An aspartate on a short helix sits at the centre of this site, with a phenylalanine and a leucine forming a hydrophobic patch beside it. The target is the CIDE-N domain of the human lipid transferase CIDEB, and the binder is an antibody Fv. Every structure and effect described here is computed by a predictive model rather than measured.

Target: PQRPFRVCDHKRTIRKGLTAATRQELLAKALETLLLNGVLTLVLEEDGTAVDSEDFFQLLEDDTCLMVLQSGQSWSP

Starting design: VH: QVQLVQSGAEVKKPGASVKVSCKAFGYTFTRYFIHWVRQAPGQGLEWVGWIRPKKGRTNYAQKFQGRVTMTRDTSISTAYMELSRLRSDDTAVYYCARFVPRHLSLDIWGQGTMVTVSS VL: DIQMTQSPSSVSASVGDRVTIACRASESTDSPVNWYQQRPGKAPQLLIYATDNLQSGVPSRFSGSGSGTDFTLTINSLQPEDFATYYCQQYHNGKITFGGGTKLEIK

The predicted pose of the binder on its target:
């Protein structure tokens, strides 16, 4: 089942509401919607915690704020 | 200090029910799951299920489906596990443990509650 | 469902020895493996989380490693307090699976 999330780029200048059933689907939609390229990593916007497994992704609440990082980008407060 | 404190030992007859409590101290109860894990004498660890305190959502191991009910009272930071239609092979120590979603691990364990089922 | 096969089921060792305990998952997932120590008569305690991170207060003689289906716990220079039972664990698809345990006994 599709669930809603809020997704931003590393500078928090672009924010989109996206729905996804899986971590891979979320990343694919973020890549397209935020006009990014390459391999993305997913972190919690709040504290930079890596969301690097499907099992952890499935435990996130609806509307969790997430950040996507391109290669060489890092989370910052 | 973060800890989980469980209710005291129970002795029950076959066919009865038992309800074990697990009170959380020192952390925000609704930010973490509570898992229940049991251990029969001389045996390994057996997962029973979990409850997510915020909305009370549960997931039970198939073996216990239909016999276990997990609940919580967020106003007193307490989780409960009730196991019904007890039989002798339910004799075990029952642990509650705090589950950390980002690590998928059980980082704080209660002291355990011995439940003995005998006639 | 994941099965976690732990080996050996028991091991005898002396203080100062190096011991390695293995845990094999029945299939590969992207989820980590965690390790617990249970001393006789006590609740389990988290020892290693996320495959290779020591829980706060755990001595550096403990280490974890692994990926895919194969994971290990290593104890360098065993101490008397290390004689206990060790369990690996994985969370996958809403369920927890424990290994069968490895009892570490004094030789």

The prefixes H: and L: mark the binder's heavy and light chains, and target residues have no prefix. Numbering is sequential along each chain.

At the start, the light chain hydrogen-bonds to that aspartate, D55, through L:S31, L:H92 and the backbone of L:N93. H:F33, H:F99, H:P101 and L:Y91 surround L59, CDR-H3 covers F56, and H:K54 forms a salt bridge with E61.

## Variant 1

What does H:R102->P + L:Y91->F do to the starting design?

Prediction: The modelled interface improves, making this the running best. Proline touches T49 and F56 as arginine did, phenylalanine keeps L59 but leaves D55, and H:L104 now reaches F56. Less polar side chains may suit this patch, though neither substitution can be credited alone.

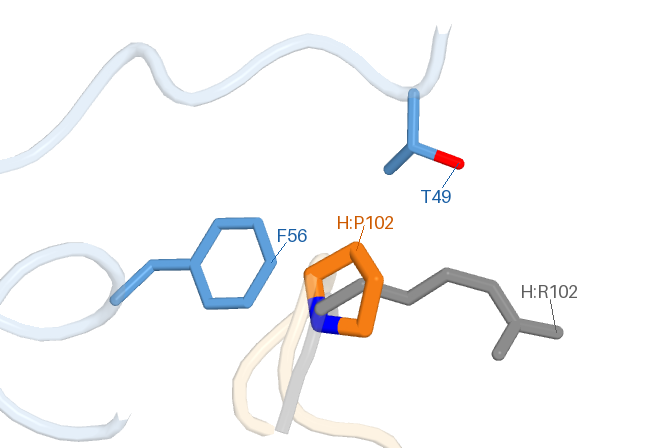
H:R102->P beside T49 and F56, with the old side chain gray, the new one orange and target residues blue. Only one of the repeated predictions is pictured each time, with dashes for its possible hydrogen bonds; only those that persist from model to model count as bonds in the text.

## Variant 2

How does H:R52->N + H:F99->T + H:P101->Y compare with the running best?

Prediction: It is predicted to bind worse and is set aside. Asparagine replaces arginine's E61 salt bridge and L59 backbone hydrogen bond with a hydrogen bond to E61. Threonine loses L59, while tyrosine stays against F56. The pose shifts and H:K54 parts from E61, losses that new contacts elsewhere apparently cannot repay.

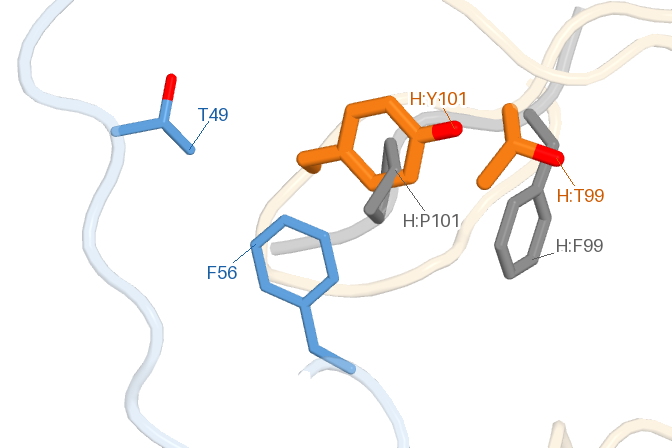
H:P101->Y and H:F99->T near T49 and F56, with the old binder laid onto the new pose.

## Variant 3

What follows from H:P101->A + L:D52->S + L:I96->T?

Prediction: Predicted binding is slightly improved, and all three substitutions carry forward. Alanine keeps proline's contact with F56, and H:R52 settles against E61. Neither light-chain position steadily touches the target before or after, so the source of the small gain is unclear.

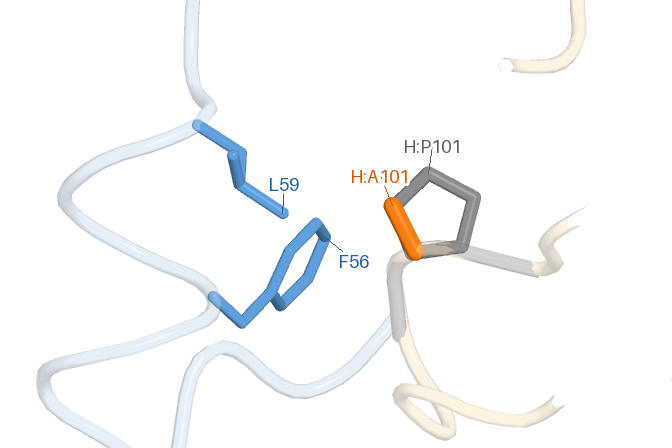
H:P101->A beside F56 and L59.

## Variant 4

Does H:R31->K matter in CDR-H1?

Prediction: Predicted binding is unchanged, and the running best stands. Both side chains are positive, and neither makes a lasting target contact.

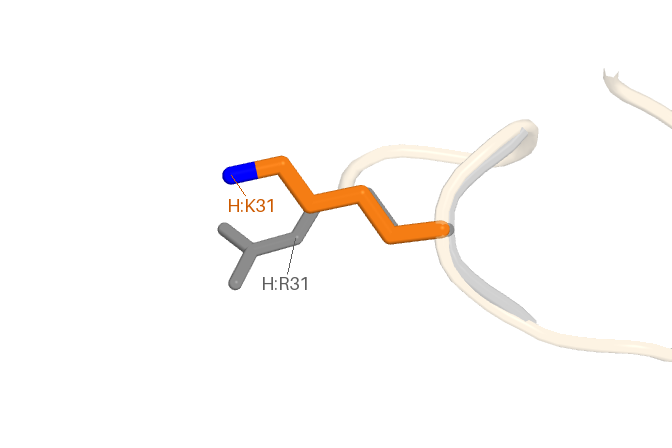
H:R31->K, with no target residue close enough to draw.

## Variant 5

What about H:I34->M + H:A101->P + L:F91->Y?

Prediction: The modelled interface is about as good as before, so nothing is kept. Proline meets F56 as alanine does, and tyrosine adds D55 to its L59 contact, while H:R52 rests less closely on E61. Heavy position 34 stays off the target.

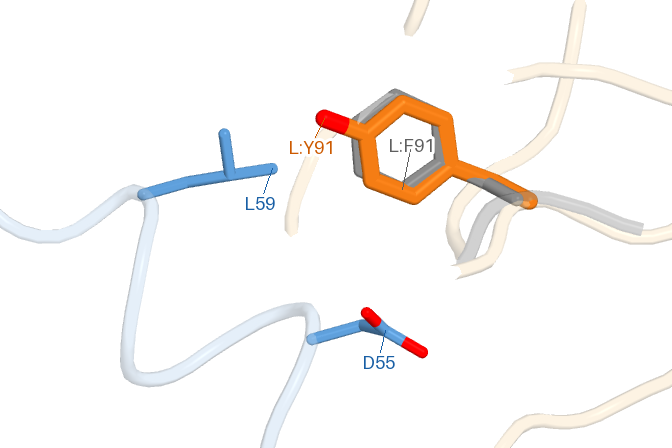
L:F91->Y beside D55 and L59.

## Variant 6

And H:A101->P + L:F91->Y without the methionine?

Prediction: Expected affinity again holds level, and the running best stays. The two residues make the same contacts as in variant 5. Here H:R52 also loses its salt bridge with E61, suggesting that this pairing can be spared when the rest holds.

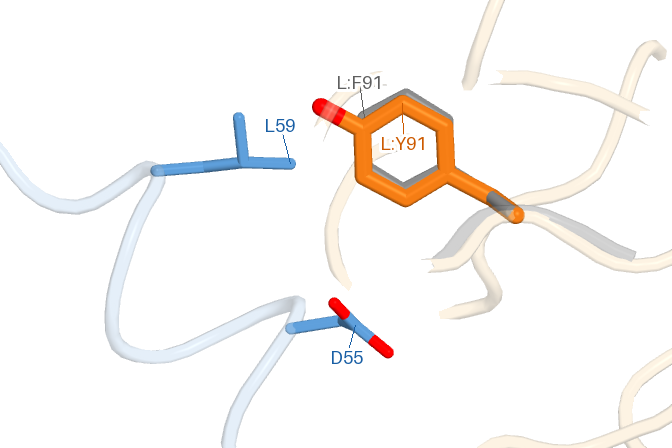
L:F91->Y with D55 and L59.

## Variant 7

What happens with L:N93->R in CDR-L3?

Prediction: It is predicted to bind about equally well and is not adopted. The hydrogen bond to D55 comes from the binder's backbone, which arginine supplies just as asparagine does.

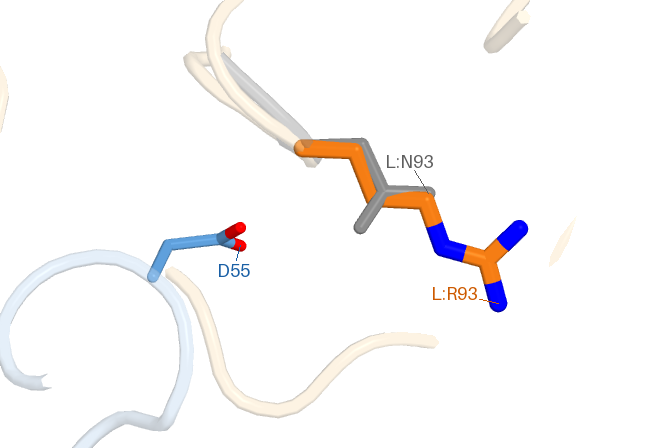
L:N93->R beside D55.

## Variant 8

How does H:R52->K + H:P102->L + L:D30->Y fare?

Prediction: The modelled interface deteriorates sharply, and the variant is dropped. Lysine keeps the E61 salt bridge but lacks arginine's hydrogen bond to the L59 backbone. Leucine retains T49 but loses F56, and tyrosine gives up S53 and the E54 backbone. H:L104 also leaves D55 and F56, and H:K54 loses its salt bridge, so the damage is too widespread to pin on one substitution.

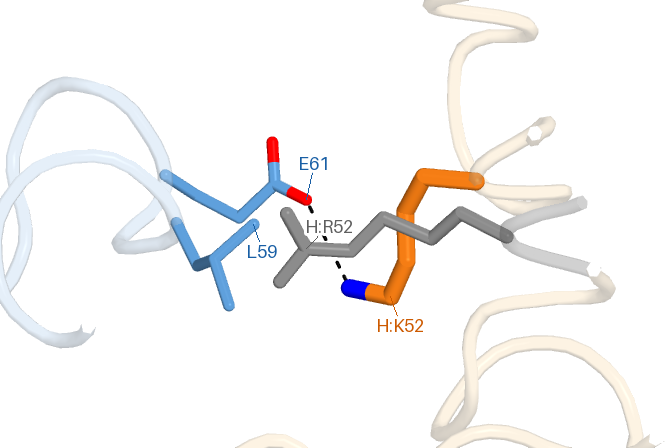
H:R52->K beside L59 and E61.

## Variant 9

What comes of combining L:F91->Y + L:N93->R?

Prediction: Predicted binding is essentially unchanged, and neither is retained. Tyrosine touches D55 as well as L59, and arginine preserves the backbone bond to D55. Either aromatic ring seems acceptable at light position 91.

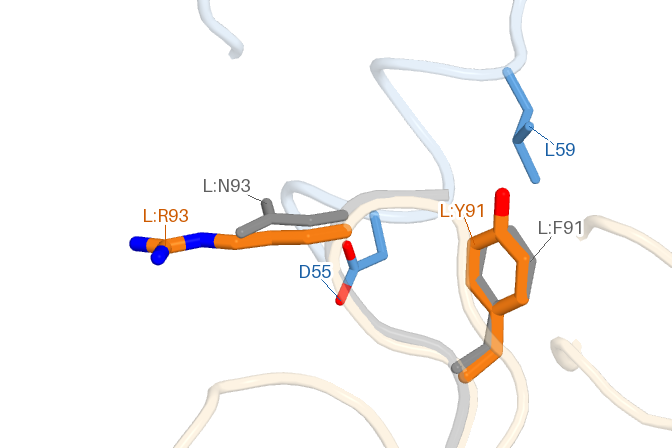
L:F91->Y and L:N93->R near D55 and L59.

## Variant 10

Where does H:A101->Y + L:H92->R + L:G94->R lead?

Prediction: It is expected to reduce affinity greatly and is discarded. Tyrosine still meets F56. L:R92 lies against D55 without histidine's hydrogen bond, and L:R94 bonds to the Q58 backbone where glycine only grazed D55. H:L104 loses D55, and the salt bridge to E61 passes from H:K54 to H:K55. Added bulk may disturb the fit around D55.

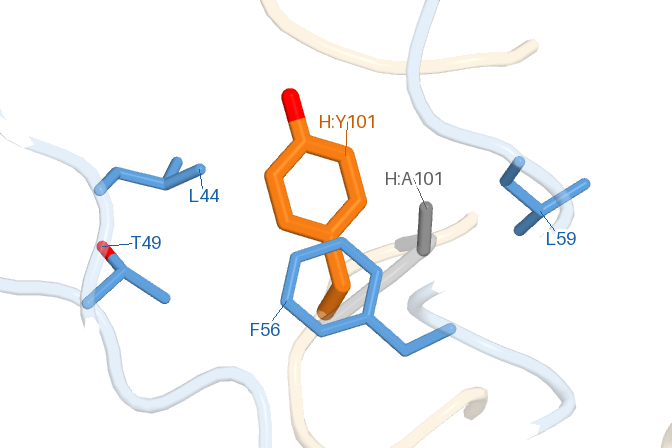
H:A101->Y among L44, T49, F56 and L59.

## Variant 11

What is the effect of H:P102->R + L:V33->A + L:N93->R?

Prediction: Predicted binding is reduced, so the running best remains. H:R102 still touches T49 and F56, and L:R93 keeps its backbone bond, but H:L104 loses F56, reversing its gain in variant 1. Since L:N93->R was neutral alone, the lost proline is a plausible cause, although light position 33 could act without touching the target.

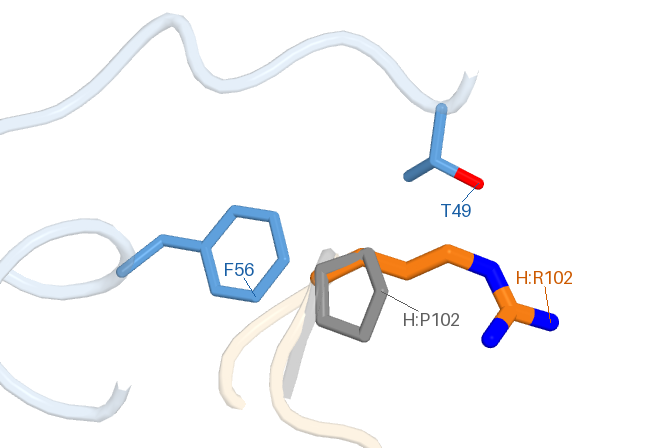
H:P102->R beside T49 and F56.

## Variant 12

What does H:A101->W do on its own?

Prediction: This variant is predicted to bind worse, and alanine stays. Tryptophan keeps the F56 contact, H:R31 gains a salt bridge with D47, and L:S31 presses against D55. Those contacts do not explain the decline, but with alanine and proline both tolerated, the large ring probably fits poorly.

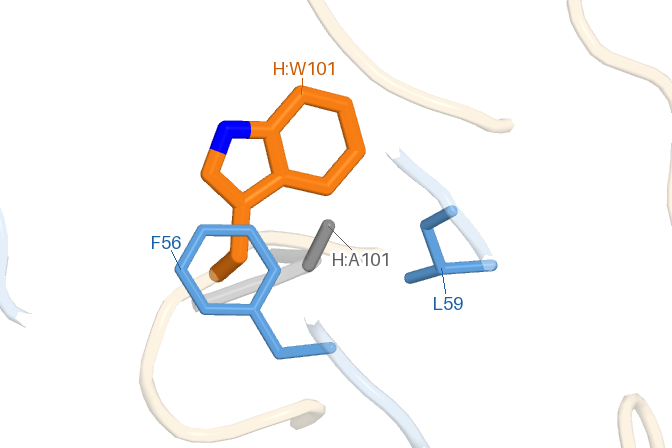
H:A101->W beside F56 and L59.

## Variant 13

How does the design respond to H:F33->V + H:K54->N + L:D30->Y?

Prediction: The modelled interface deteriorates, and none is carried forward. Valine no longer reaches L59, asparagine touches E61 without a salt bridge, and tyrosine leaves S53 and E54. Although H:W50 picks up L59, H:R52 loses its bond to that residue's backbone and H:L104 loses F56. Any of these losses could contribute.

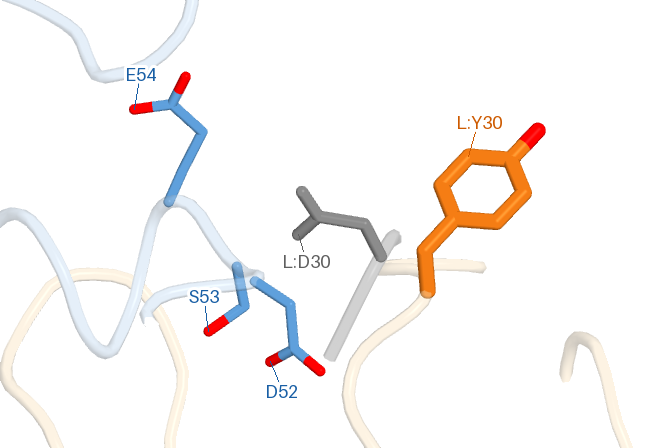
L:D30->Y near the target's D52, S53 and E54.

## Variant 14

What if L:D30->R reverses a charge in CDR-L1?

Prediction: Expected affinity barely moves, and aspartate is retained. Arginine gives up S53 and the E54 backbone bond, but also removes a negative charge near D55. These effects may cancel, or the position may matter little, which would point to the other substitutions in variants 8 and 13.

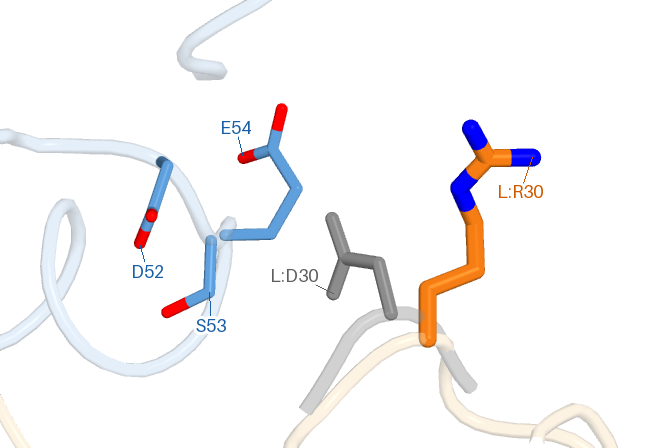
L:D30->R near the target's D52, S53 and E54.

## Variant 15

What if H:R57->E reverses a charge in CDR-H2?

Prediction: It is expected to enhance affinity and becomes the running best. Neither residue contacts the target steadily, so direct contacts offer no explanation. H:R57 approached the target's R3 in variants 8 and 13, and relief of that repulsion is one possibility.

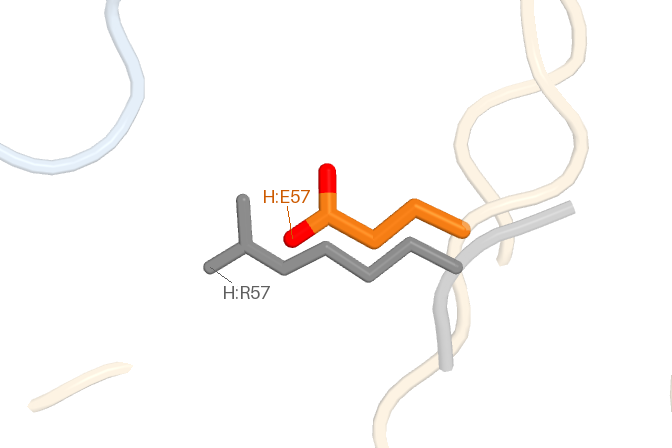
H:R57->E, with no target residue close enough to draw.

## Variant 16

What results from H:L104->V + L:S31->K + L:F91->V?

Prediction: Predicted binding is greatly reduced, and the variant is rejected. Previously, H:L104 touched D55 and F56, L:S31 hydrogen-bonded to D55, and L:F91 lay against L59. The variant cannot be placed reliably on the target, so its contacts are unknown. Shortening two hydrophobic side chains while replacing a D55 partner may remove too much at once.

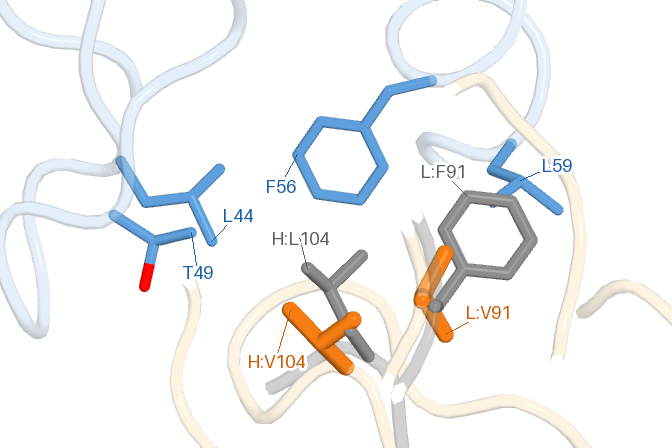
H:L104->V and L:F91->V near L44, T49, F56 and L59, with the old binder laid onto the new pose.

## What the predictions favor

The overall best is variant 15, which is predicted to bind far better than the start, in a confidently modelled pose. It carries H:R57->E + H:P101->A + H:R102->P + L:D52->S + L:Y91->F + L:I96->T.

Final design: VH: QVQLVQSGAEVKKPGASVKVSCKAFGYTFTRYFIHWVRQAPGQGLEWVGWIRPKKGETNYAQKFQGRVTMTRDTSISTAYMELSRLRSDDTAVYYCARFVAPHLSLDIWGQGTMVTVSS VL: DIQMTQSPSSVSASVGDRVTIACRASESTDSPVNWYQQRPGKAPQLLIYATSNLQSGVPSRFSGSGSGTDFTLTINSLQPEDFATYYCQQFHNGKTTFGGGTKLEIK

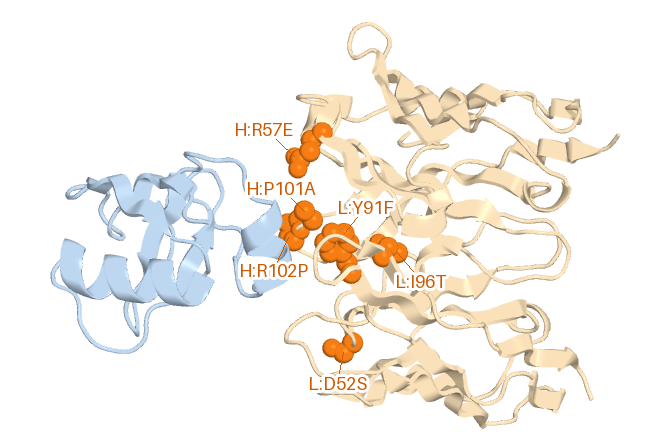
The final complex, with the target pale blue, the binder pale orange and side chains that differ from the start as orange spheres.

The predictions favor aromatic rings around L59, supplied by H:F33, H:F99 and L:F91, and nonpolar residues over F56, supplied by H:A101, H:P102 and H:L104. D55 takes hydrogen bonds from L:S31, L:H92 and the backbone at light position 93, where asparagine and arginine both serve. Positive H:R52 and H:K54 face E61, with the arginine also reaching the L59 backbone. Just outside the contacts, glutamate is favored over arginine at heavy position 57.

The predictions argue against a bulky aromatic at heavy position 101. They also disfavor shrinking the rings around L59, or replacing the partners of D55 at light positions 31 and 92 or of E61 at heavy positions 52 and 54, although that evidence comes only from combined substitutions.